The starting design is a nanobody that lies across a helical face of its target, a pectinesterase inhibitor domain-containing protein from Apioideae.

Target: MASNMYQHLARVWLVMAMIGLFASATEAFGNNRFCKTSDYKQICNLMVKDANNWHDATRNAIQSSIDVAVTLQKMTPTLDKALGRLPGNSKDSTTSTCKETFDNTVDDLKQCLKFLDNNDTASLNIHLSAATSVTDCQDAFQESGAELPPRVAKITEELSKYVSNCLAVSEQT

Starting nanobody: DVQLVESGGGLVQPGGSLRLSCAASESSITRRVMAWYRQGPGEQRELVAVITPDGRTYYADSVKGRFTISRDNAKNMVYLLMSNLRPEDTAVYYCNRVGRKPWGQGTQVTVSS

Folding the sequences together gives this model.
């Protein structure tokens, strides 16, 4: 059993974590020039990764957003449980709105990759702006009186920030 | 369910202007991304202009610089100011919350010499 080496490494790691202010400053993901106008720069830098040109930065941002949107889309079945006490027609309407919203967001973002590949910046920007409508499911829950599951609400909020960053990055042509 | 009623279309000469209006029956559009679409004869419906809840605007290349989308959240209205109209702008224009069905009746815009 490698006892003392691991204990010393764990203590060193904990000390490094405790001085996280300096580590947070050094762990800042840089200041990618394509994130210059982002309202969510820390998230933006994660999304664009180490891209050094507009096309790669925009592609990385859109792909990161697709990954989040697909995660949200896969959570659609958990919404039936949250709606279980509603009348059947109200439950069906809310479920349909949420499924359509998530499906359309995924489709819009994937279509944006096609516009990017075709260098169609105007279509890219207008369809990215359309993807910011991902909040319709949350509003449908509010209208029905049911509570949107907290994890779905959190991921929806994060996706809205991701799409905002896609717009900020794409506008840095 | 929100009803959206488009109005303000008509016949106009090339180079002319029209202002389209979109009235919502309820106040639920104030937090929505709103858009104008158009569909020419035998064509697919296309996205023309988008406005976010905080007022940012985006346009298709074919209308950029000629069309202006705006909103008045206090009145539950969305507008499309169309300037320097061309025959290829002839279409039925639809207003909607992005990603939503059903579509309204639309308003016909005809640009002819």
């Amino acid at each position: 059993m490698a006892s003392n080496m691991y204990q010393h490494l764990a203590r060193v790691w904990l000390v490094m974590a405790m001085i996280g202010l300096f580590a947070s400053a050094t762990e800042a993901f840089g200041n990618n020039r394509f994130c210059k106008t982002s309202d969510y720069k820390q998230i933006c830098n994660l999304m664009v990764k180490d891209a050094n040109n507009w096309h790669d930065a925009t592609r990385n941002a859109i792909q990161s957003s697709i990954d989040v949107a697909v995660t949200l889309q896969k959570m659609t079945p958990t919404l039936d449980k949250a709606l279980g006490r509603l009348p059947g027609n109200s439950k069906d309407s809310t479920t349909s709105t949420c499924k359509e919203t998530f499906d359309n967001t995924v489709d819009d973002l994937k279509q944006c990759l096609k516009f990017l590949d075709n260098n169609d910046t105007a279509s890219l920007n207008i369809h990215l702006s359309a993807a910011t409508s991902v909040t319709d499911c949350q509003d449908a829950f509010q209208e029905s009186g049911a509570e949107l599951p907290p994890r779905v609400a959190k991921i929806t909020e994060e996706l809205s920030k991701y799409v905002s960053n896609c717009l900020a990055v794409s506008e840095q042509t | 369910d929100v009803q959206l009623v488009e109005s303000g279309g008509g016949l106009v000469q090339p180079g002319g202007s029209l202002r389209l209006s979109c009235a919502a029956s309820e106040s639920s559009i104030t937090r929505r991304v709103m858009a104008w679409y158009r569909q020419g004869p035998g064509e697919q419906r296309e996205l023309v202009a988008v406005i976010t809840p905080d007022g940012r605007t985006y346009y298709a290349d074919s209308v950029k610089g000629r069309f202006t989308i705006s909103r008045d959240n206090a009145k539950n209205m969305v507008y499309l100011l169309m300037s320097n109209l061309r025959p290829e702008d002839t279409a039925v224009y639809y207003c909607n919350r992005v990603g939503r069905k059903p579509w309204g009746q639309g308003t016909q815009v005809t640009v002819s010499s």

Residues are numbered sequentially along each chain, not by an antibody scheme. In CDR1, R31 and R32 face the target's acidic D136–D139 patch, while V33 rests on target T132 and S133. Framework L47 and CDR2 residues V50 and Y58 gather around target I126, and CDR3 reaches target N104, A130 and S133. Every structure and effect on binding described here comes from calculation rather than experiment. Each design makes one swap in the parent, the best design so far.

The first swap, R32->P in CDR1, replaces an arginine that forms salt bridges with target D136 and D139. Predicted binding is essentially unchanged, and the parent stays. Proline only grazes D136, which suggests that these bridges add little net stability, as is common for ion pairs competing with water.

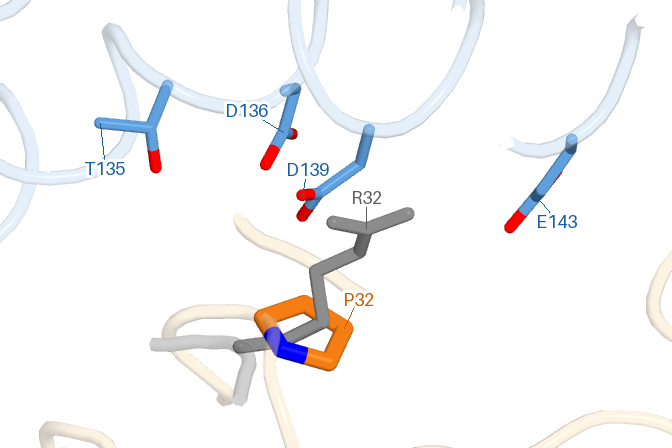
R32->P near target D136 and D139, with the old side chain gray, the new one orange and target residues blue. Dashes in these pictures mark polar contacts in a single prediction; the text follows the consensus of the predictions, so the two can differ.

Its neighbor R31 pairs with target D139 and hydrogen-bonds to Q142. With R31->S, the nanobody is expected to be a weaker binder. The serine cannot be placed reliably, so loss of the ion pair is only a tentative explanation.

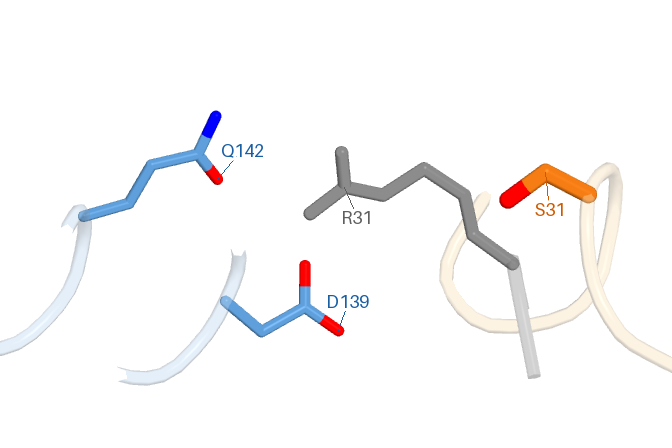
R31->S beside target D139 and Q142.

In CDR2, Y58->P removes a ring that lies against target I126, S129 and L167. The calculation strongly favors this design, which becomes the parent. Proline keeps the I126 and S129 contacts, while binder R56 takes over L167 and binder V98 gains a backbone hydrogen bond to target N104. A smaller, more rigid residue may let the nanobody seat itself better.

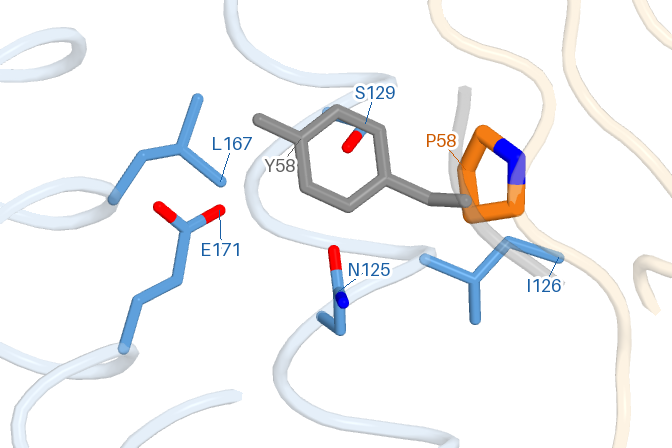
Y58->P among target I126, S129 and L167.

R56->Y changes a CDR2 arginine that touches target L167, hydrogen-bonds to N125 and pairs with E171. Predicted binding is greatly reduced. Tyrosine keeps the N125 bond and meets S129, but apparently this cannot replace the salt bridge and L167 contact in this parent.

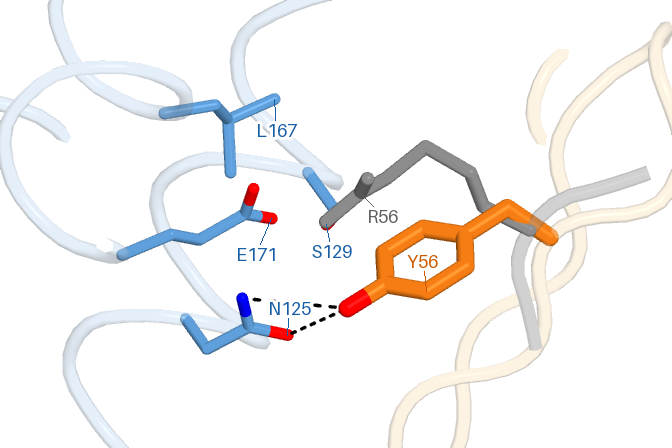
R56->Y with target N125, S129, L167 and E171.

In CDR3, R100->N replaces an arginine that hydrogen-bonds to target T97 and forms a salt bridge with target E100. The swap is predicted to destabilize the complex severely. Asparagine scarcely reaches E100, and binder V98 loses its bond to target N104. Both length and charge probably matter here.

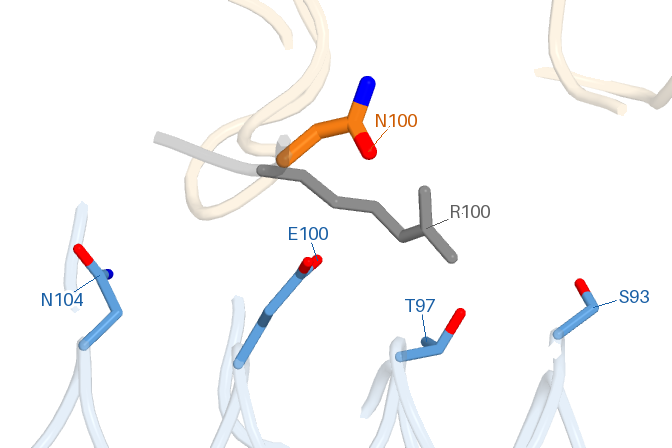
R100->N facing target T97, E100 and N104.

V33->H alters the CDR1 valine resting on target T132 and S133. Predicted binding improves, and the swap is carried forward. Histidine preserves that packing and hydrogen-bonds to T132, D136 and the backbone of S133, while its own backbone also bonds to D136. A polar ring seems to suit these hydroxyl and carboxylate groups, to which valine's side chain offers no hydrogen bonds. Meanwhile, binder R56 leaves target L167 and E171 for T132.

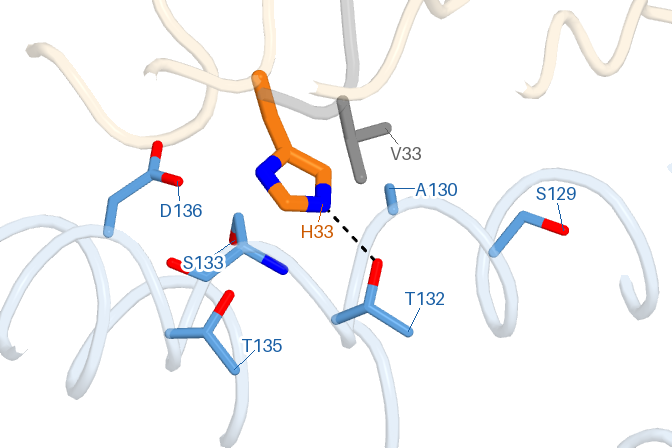
V33->H against target T132, S133 and D136.

Binder R97, in CDR3, lies on target T97 and pairs with target E100. The design carrying R97->S is strongly disfavored by the calculation. Serine makes no lasting contact with the target, and CDR1 loses some contacts too, so the arginine may help position the loops as well as supply charge.

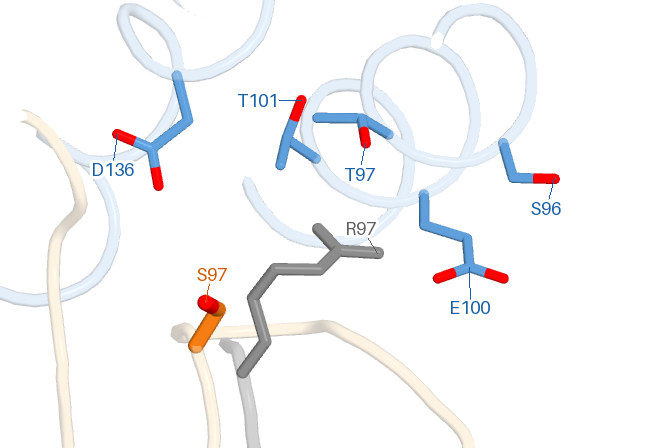
R97->S near target T97 and E100.

G99->H adds a side chain where a CDR3 glycine only brushes target E100 and N104. This design is expected to be a stronger binder and becomes the parent. Histidine fits against target N104, T105, D108 and A130, hydrogen-bonds to T105, D108 and S133, and makes a backbone bond to N104. It appears to fill unused space between two helices. Binder R100 also gains bonds to target S96 and T97, although binder R97 loses its salt bridge.

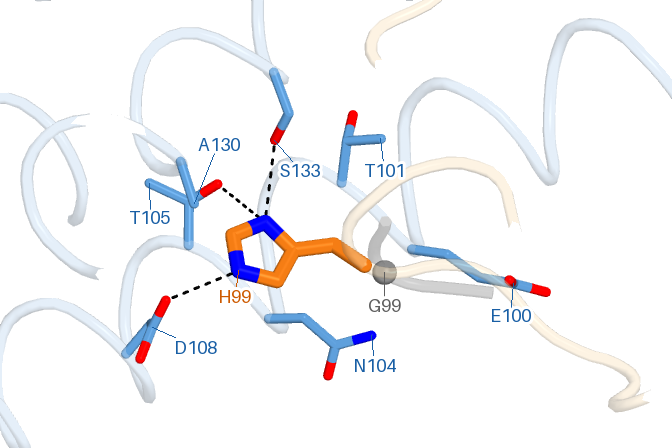
G99->H among target N104, T105, D108, A130 and S133.

P58->Y restores the original CDR2 residue where proline now touches target S129. Predicted binding falls sharply. Tyrosine regains target L167, but binder H99 loses its bonds to target T105 and D108. Extra local contact may thus come at the cost of fit elsewhere.

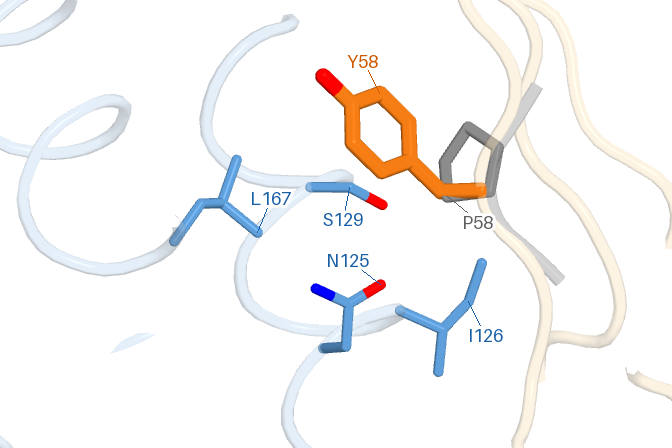
P58->Y with target I126, S129 and L167.

R31->N replaces the CDR1 arginine that lies against target D139 in a salt bridge. The result is expected to be a much weaker binder. Asparagine still touches D139 and hydrogen-bonds to target E143, but a neutral bond seems a poor substitute for the ion pair.

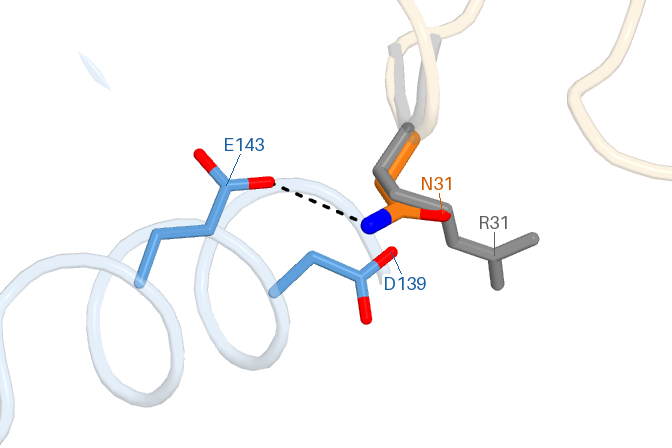
R31->N beside target D139 and E143.

H99->N puts a small amide in place of the CDR3 ring that links target T105, D108 and S133. The calculation disfavors it. Asparagine retains bonds to N104, T105 and S133 but no longer touches D108 or A130, and is probably too small to span the site.

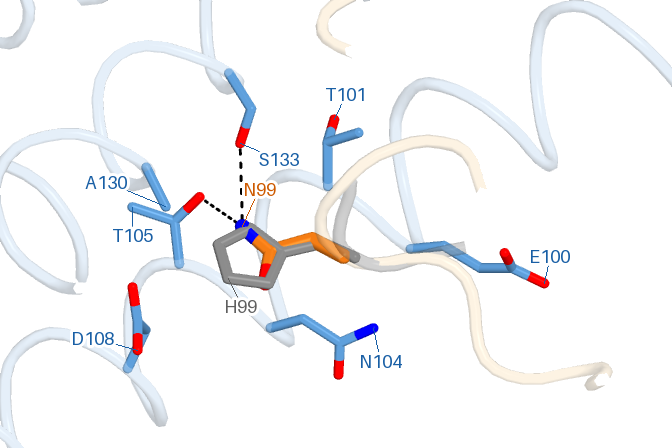
H99->N among target N104, T105, D108 and S133.

H99->Q offers a longer amide to the histidine's same partners. Predicted binding is greatly reduced. Glutamine holds target N104 and D108 but gives up T105, A130 and S133. Each amide reproduces only part of the ring's network, which likely explains why neither matches it.

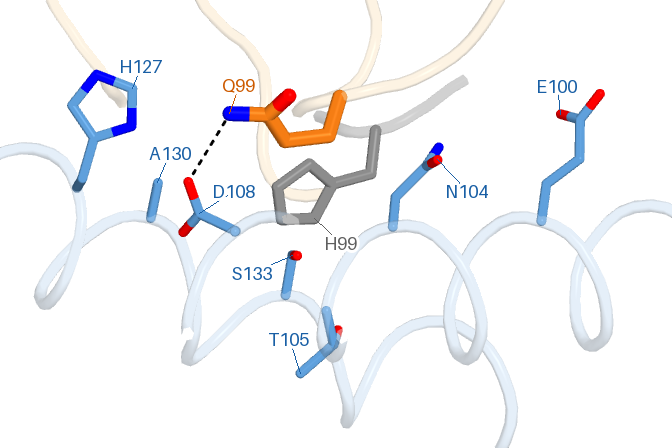
H99->Q among target N104, T105, D108 and S133.

Back in CDR1, R31->F exchanges the arginine paired with target D139 for an aromatic ring. This is predicted to destabilize the complex markedly. Phenylalanine still lies against D139 but cannot complement its charge, suggesting that bulk alone is insufficient.

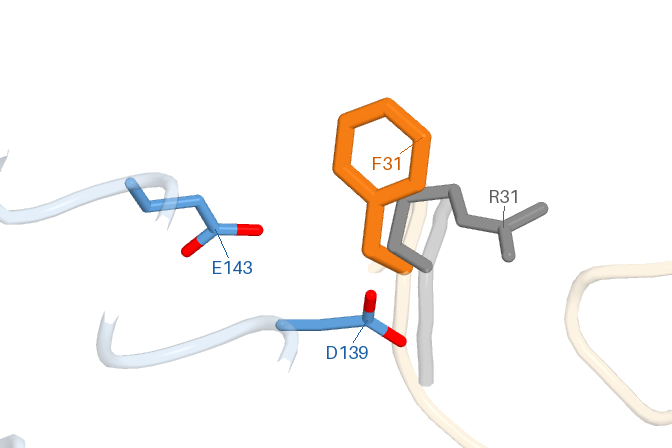
R31->F beside target D139 and E143.

H99->S trims away the ring that contacts target N104, T105, D108, A130 and S133. The design is expected to bind more weakly. Serine keeps the backbone bond to N104 and finds a hydrogen bond to target T101, which may partly offset the lost contacts. It costs less than glutamine, so size alone does not order the outcomes here.

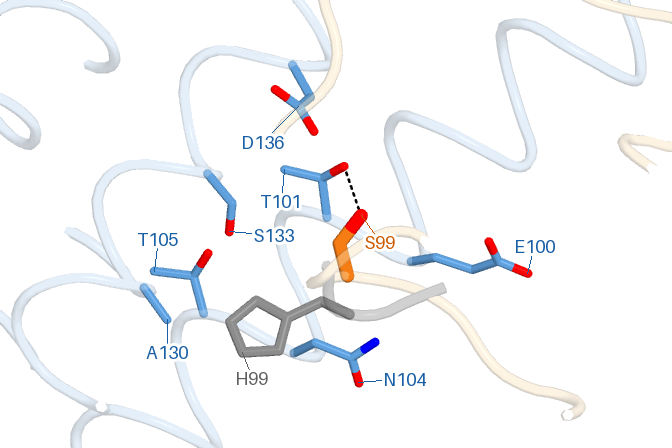
H99->S with target T101, N104, T105 and S133.

R100->T shortens the CDR3 arginine that runs along target S96, T97 and T101 and pairs with target E100. The calculation strongly disfavors the swap. Threonine makes only glancing contact with E100, and binder H99 loses target T105. As with asparagine, a short neutral side chain seems unable to serve this site.

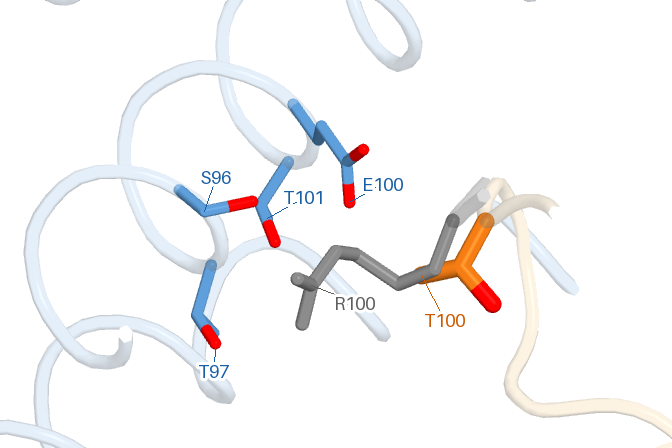
R100->T facing target S96, T97, E100 and T101.

H33->R replaces the CDR1 histidine nestled against target T132, S133 and D136. Predicted binding drops steeply. Arginine bonds instead to the backbone of target S129 and T132. Binder R32 and R100 gain salt bridges, but R31 loses its bridge to target D139. The nanobody appears to shift, and the new ion pairs do not make up for it.

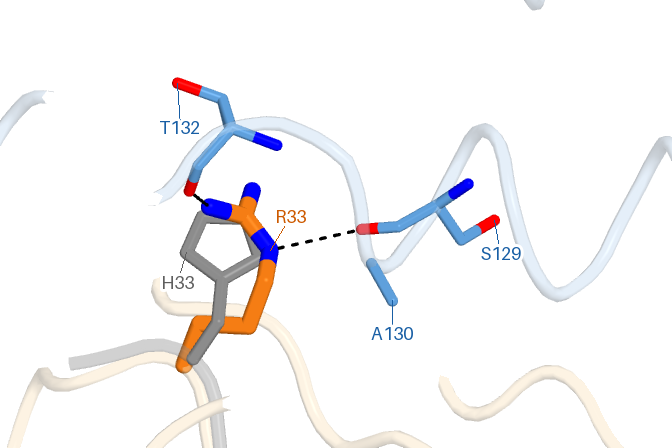
H33->R near target S129, A130 and T132, with the old binder laid onto the new pose.

R56->N changes a CDR2 arginine that has no persistent target contact in the current parent. Predicted binding is about the same, and the parent is retained. Asparagine finds no steady partner either. The contrast with R56->Y suggests that this arginine matters mainly while it engages target E171 and L167, though the replacements also differ.

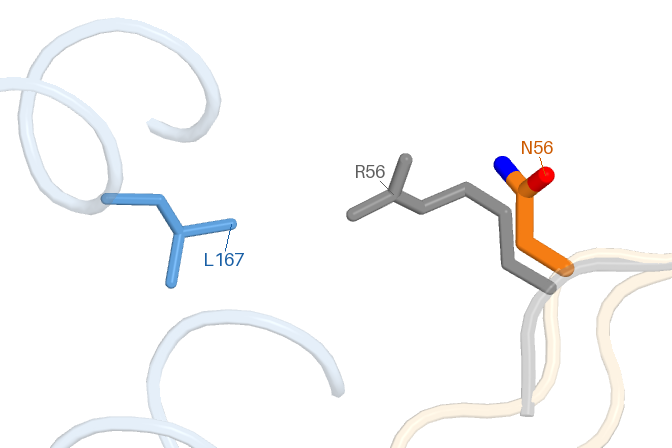
R56->N near target L167.

H33->N substitutes an amide for the ring that hydrogen-bonds to target T132 and D136. A much weaker binder is expected. Asparagine bonds to target T132, S133 and the backbone of S129, but loses D136 and the ring's packing. Arginine also abandons D136, which points to that contact as part of histidine's advantage.

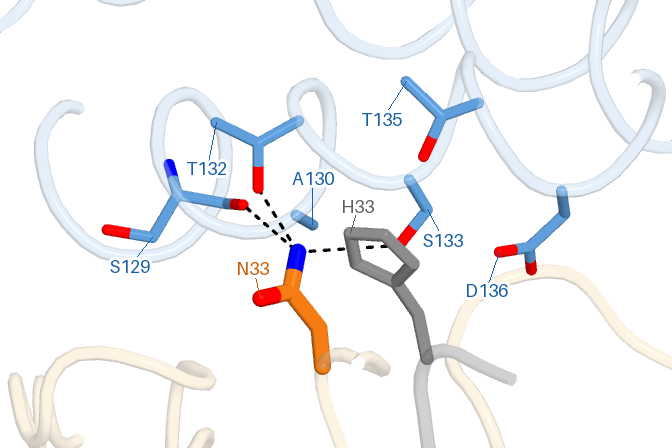
H33->N against target S129, T132, S133 and D136.

The best design overall carries Y58->P, V33->H and G99->H. Its predicted binding is greatly improved over the start, and its interface is modelled with confidence.

Final nanobody: DVQLVESGGGLVQPGGSLRLSCAASESSITRRHMAWYRQGPGEQRELVAVITPDGRTPYADSVKGRFTISRDNAKNMVYLLMSNLRPEDTAVYYCNRVHRKPWGQGTQVTVSS

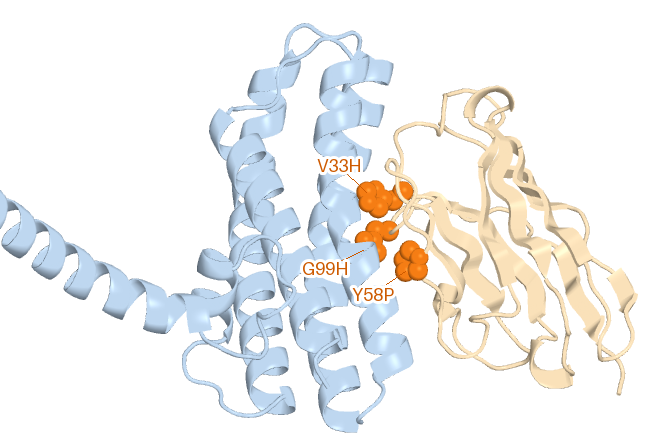
The final complex, with the target pale blue, the binder pale orange and the changed side chains H33, P58 and H99 as orange spheres.

For this target, the predictions favor histidines at binder positions 33 and 99, where a compact polar ring can pack and hydrogen-bond at once: the first against target T132, S133 and D136, the second among target N104, T105, D108, A130 and S133. They favor long, positive arginines at binder positions 31 and 100, facing target D139 and E100, and also at 97, although that position is tested only before its salt bridge is lost. Proline is preferred to tyrosine at binder position 58, near the untested hydrophobic contacts of binder L47 and V50 with target I126. Binder position 32 tolerates proline in the starting design, and 56 tolerates asparagine once it is disengaged. The calculation disfavors neutral replacements for the anchoring arginines, amides at either histidine site, serine at 99 and arginine at 33, even when the new residue makes contacts of its own.